Mutations in a nanobody directed at the LTD domain of human Lamin tail domain-containing protein 1

Target LTD domain: EVGQFTSSSLGDVEIAEVNVKGLFVKLINSSLDKEMAIGDHILQQNVNGQTISLYRFLPNIVMQANSTVTVWAAASEAKHQPPSDFLWKEQDKFRASPDCITILCKPNGQAIAWYTPIH

Starting nanobody: DVQLVESGGGLVQPGGSLRLSCAASGFTFSRALMGWFRQAPGKEREFIGAIERDIIIPYYEVSEKGRFTISRDNSKNTLYLQMNSLRPEDTAVYYCAARLLSSGSRKFAYWGQGTLVTVSS

All structures and binding effects described here are model predictions, and none is an experimental finding.

(1) The first candidate carries L33->A in CDR1 of the binder, where the leucine rests against W114 on a target strand. Following L33->A, predicted binding is reduced, and the starting design remains the incumbent. Alanine keeps no steady contact with the target. Binder A50 and E52 now reach W114, but apparently cannot replace the leucine's hydrophobic cover of the indole ring.

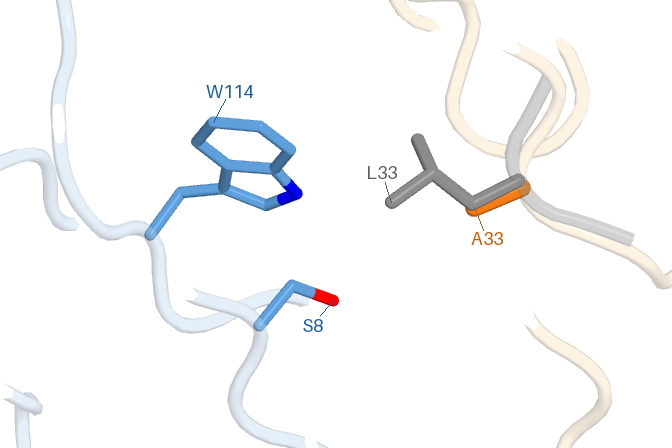
L33->A near target S8 and W114, with the old side chain in gray, the new one in orange and target residues in blue. Throughout, dashed lines are the polar contacts of just the one model drawn; the discussion ignores those that don't recur across predictions.

(2) R106->S alters a CDR3 arginine that lies against target S7, pairs backbone to backbone with S9 and forms a salt bridge with E14. The variant's modelled affinity is higher than the incumbent's, and the mutation is carried forward. Serine preserves the backbone pairing, sits against target S8 and hydrogen-bonds to S9 and E14. A compact polar group may suit this serine-rich strand better than a long, flexible charged one.

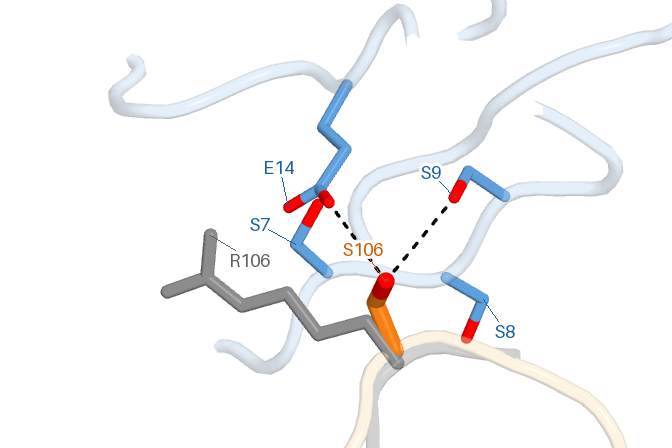
R106->S beside target S7, S8, S9 and E14.

(3) R99->H + K107->R changes two CDR3 residues. Binder R99 hydrogen-bonds to target T6 and the S7 backbone, while K107 touches target G11 and bonds to its backbone. Of the two designs, the incumbent is by far the better predicted binder and is retained. The variant cannot be placed on the target with confidence. Histidine may be too short to supply the arginine's bonds, but the two mutations' effects cannot be separated.

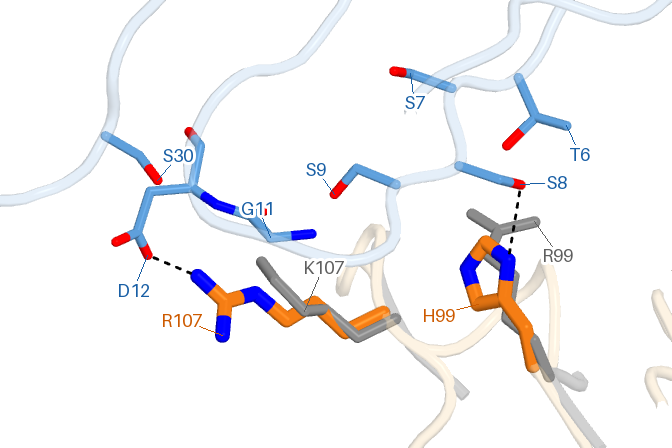
R99->H + K107->R with target T6 to S9, G11 and D12.

(4) R53->Y + S106->R restores arginine opposite target S9 and E14 and replaces a CDR2 arginine, which bonds to the backbones of target P117 and H119 and leans on I118 and H119. This pair of mutations slightly strengthens predicted binding and gives the new incumbent. Y53 lies against target H119 and bonds to its backbone, and R106 regains its salt bridge. Because this design differs from the start only at position 53, tyrosine accounts for its advantage over the start, perhaps by offering the histidine a flat, rigid surface.

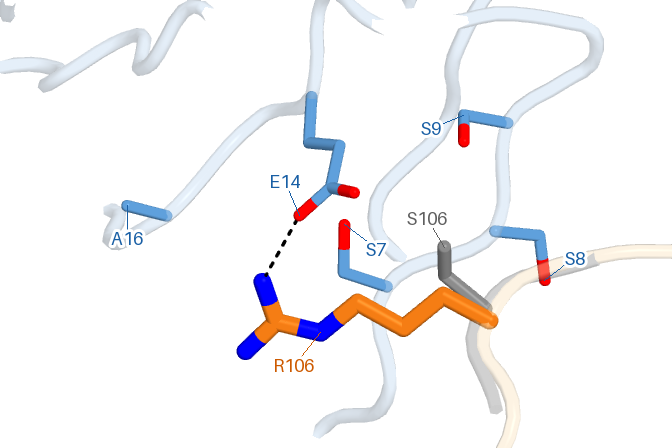
S106->R with target S7, S8, S9, E14 and A16.

(5) R99->Y replaces the CDR3 arginine that here bonds to target T6, S8 and the S7 backbone. Relative to the incumbent, the variant is expected to bind far worse, and it is dropped. No reliable binding geometry emerges. A single phenolic hydroxyl probably cannot stand in for a guanidinium group that donates hydrogen bonds in several directions.

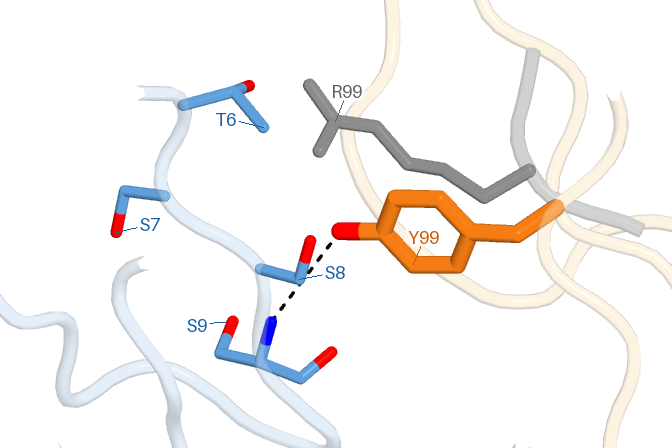
R99->Y beside target T6, S7, S8 and S9.

(6) R106->S, now made alongside binder Y53, again removes the arginine that touches target S7 and pairs with E14. The variant shows slightly better computed binding and becomes the incumbent. Serine recovers its hydrogen bonds to target S9 and E14, while binder K107 trades a salt bridge with target D12 for contact with L10 and a bond to the G11 backbone. The agreement with candidate 2 suggests that close hydrogen bonding serves this strand better than charge pairing.

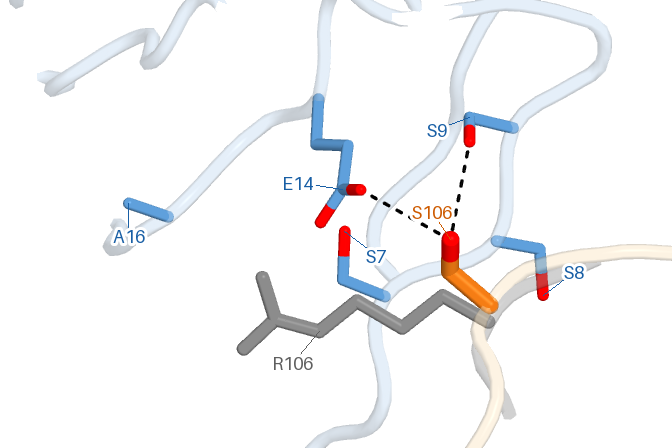
R106->S with target S7, S8, S9, E14 and A16.

(7) S106->H puts an imidazole in place of the serine that engages target S8, S9 and E14. Following S106->H, predicted binding is essentially unaltered, so serine stays. Histidine keeps the backbone pairing with target S9 and a hydrogen bond to E14, and rests against S7 and E14. The position seems to accept a larger polar residue that preserves these bonds.

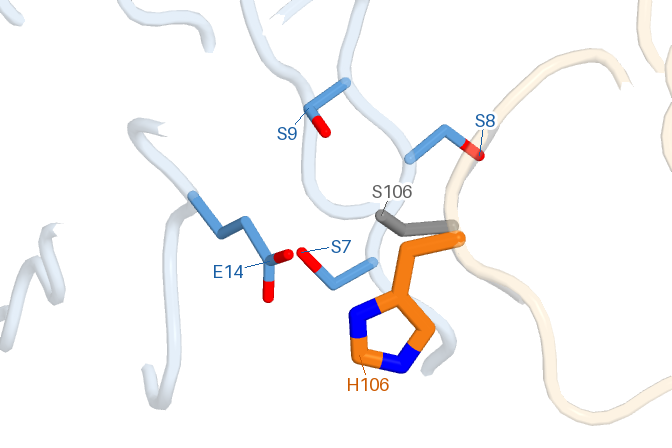
S106->H beside target S7, S8, S9 and E14.

(8) R99->Y is now made with serine at binder position 106, again replacing the arginine bonded to target T6, S7 and S8. The variant's modelled affinity is far lower than that of the incumbent, which is kept. As in candidate 5, its placement is uncertain, suggesting that the arginine's bonds matter whether position 106 holds serine or arginine.

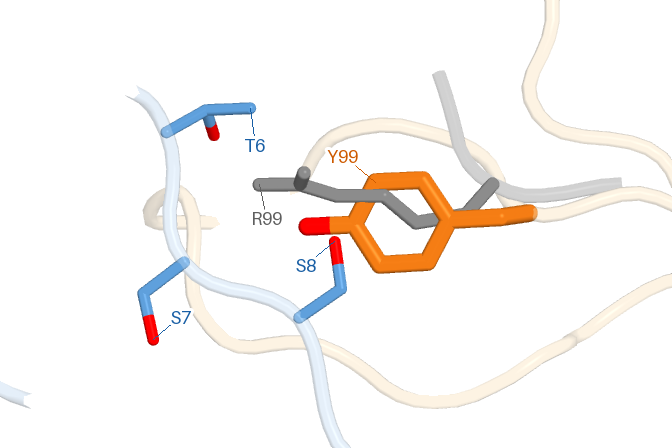
R99->Y with target T6, S7 and S8.

(9) E52->H + I55->W alters CDR2, where the glutamate hydrogen-bonds to target T116 and the isoleucine touches target I101. Between incumbent and variant, the prediction favors the incumbent by a wide margin, and neither mutation is kept. No dependable arrangement of the complex is found. A lost hydrogen bond or crowding by tryptophan could be responsible, but neither change is tested alone.

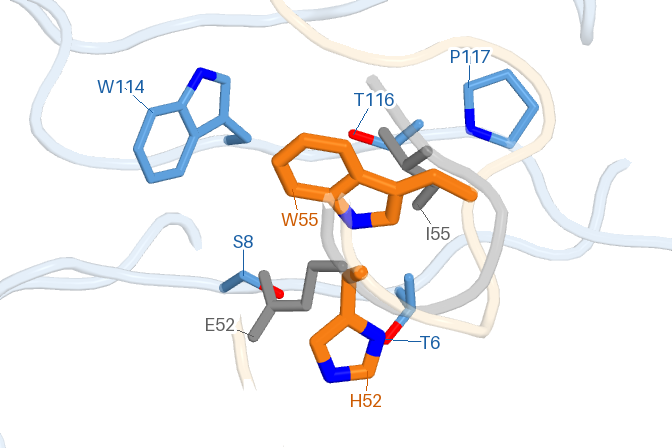
E52->H + I55->W near target W114, T116 and P117, with the old binder superposed on the new pose.

(10) Y53->S + S106->H replaces the binder's ring against target H119 and its serine bonded to target S9 and E14. Together these mutations weaken predicted binding, and the incumbent stands. S53 only grazes target P117 and H119, while H106 makes the same contacts as in candidate 7. Since S106->H alone is about neutral, the loss probably comes from removing the tyrosine's hold on H119.

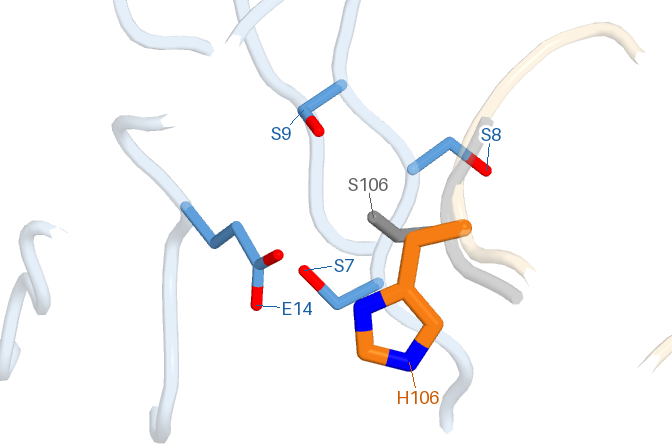
S106->H with target S7, S8, S9 and E14.

(11) K107->Y changes the CDR3 lysine that lies along target loop residues L10 and G11 and bonds to the G11 backbone. Relative to the incumbent, the variant is predicted to bind far worse and is discarded. Tyrosine touches target S9 and G11 but lacks that bond. Binder R31 and Y53 also lose their bonds to the target H119 backbone, as does R99 to the S7 backbone, so the bulky ring may shift the whole interface.

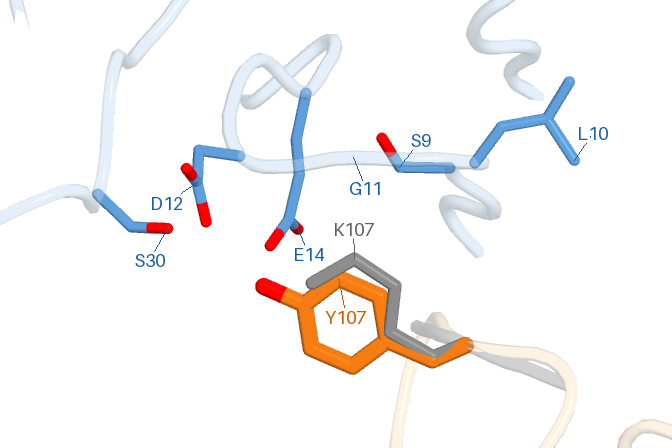
K107->Y near target S9, L10, G11 and D12.

(12) L33->V + S106->R shortens the residue covering target W114 and exchanges the serine bonded to target S9 and E14. The variant shows poorer computed binding and is not adopted. Valine scarcely reaches target S8 and W114, and R106 resumes its salt bridge with E14. Arginine alone costs only a little (compare candidates 4 and 6), so looser packing on W114 probably adds to the loss.

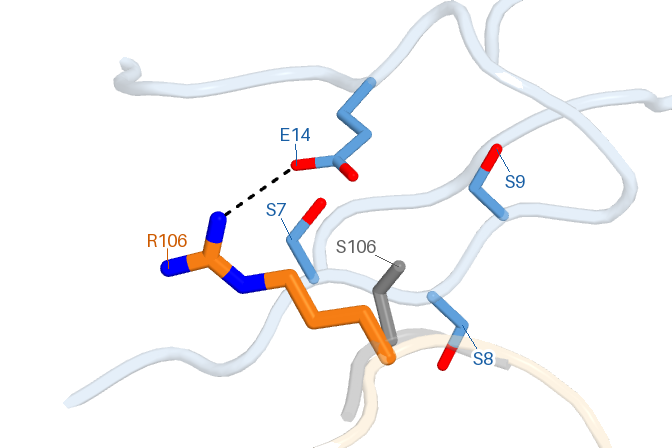
S106->R beside target S7, S8, S9 and E14.

(13) P58->L + R99->E replaces a CDR2 proline resting on target I103 and the arginine bonded to target T6, S7 and S8. Of the two designs, the incumbent is much the better binder in the model and remains in place. The variant's position on the target is unresolved. Glutamate cannot donate the arginine's hydrogen bonds, a likely cause given the R99->Y results, although P58->L may contribute.

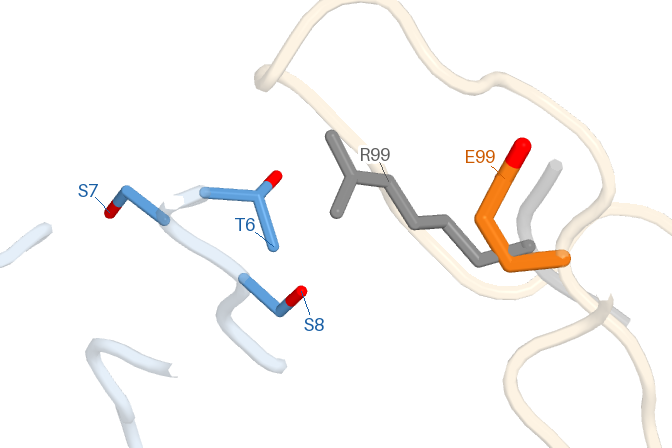
R99->E with target T6, S7 and S8.

(14) L33->M exchanges the leucine on target W114 for an unbranched hydrophobic residue. This mutation leaves predicted binding about as it is, and leucine is retained. Methionine also lies against W114, suggesting that it has the reach that alanine and valine lack.

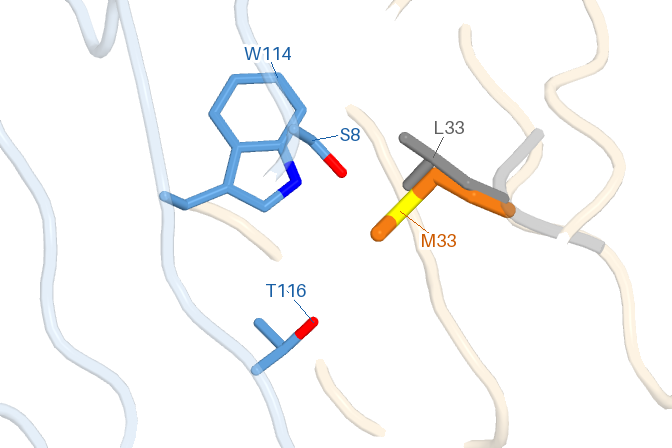
L33->M near target S8, W114 and T116.

The best design is candidate 6, which carries R53->Y + R106->S relative to the start. It is predicted to bind far better than the starting nanobody, with a confidently modelled interface.

Final nanobody: DVQLVESGGGLVQPGGSLRLSCAASGFTFSRALMGWFRQAPGKEREFIGAIEYDIIIPYYEVSEKGRFTISRDNSKNTLYLQMNSLRPEDTAVYYCAARLLSSGSSKFAYWGQGTLVTVSS

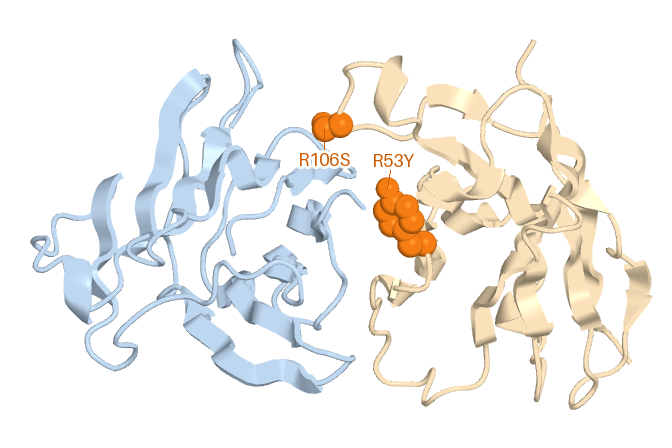
The final complex, with the target in pale blue, the binder in pale orange and the changed side chains, Y53 and S106, as orange spheres.

The predictions favor a binder whose CDR3 hydrogen-bonds along the target segment from T6 to G11. This calls for arginine at 99, lysine at 107 and a polar residue at 106 that also bonds to target E14, with serine and histidine about equal and arginine less favorable. Elsewhere they favor tyrosine at 53 against target H119, and leucine or methionine at 33 over target W114. Binder F37, F47, I57 and F108 add hydrophobic contacts around target L10 and W114, though none is varied here.

The predictions most disfavor replacing R99, placing tyrosine at 107 and combining histidine at 52 with tryptophan at 55. Short side chains at 33 or 53 carry a smaller but clear predicted cost.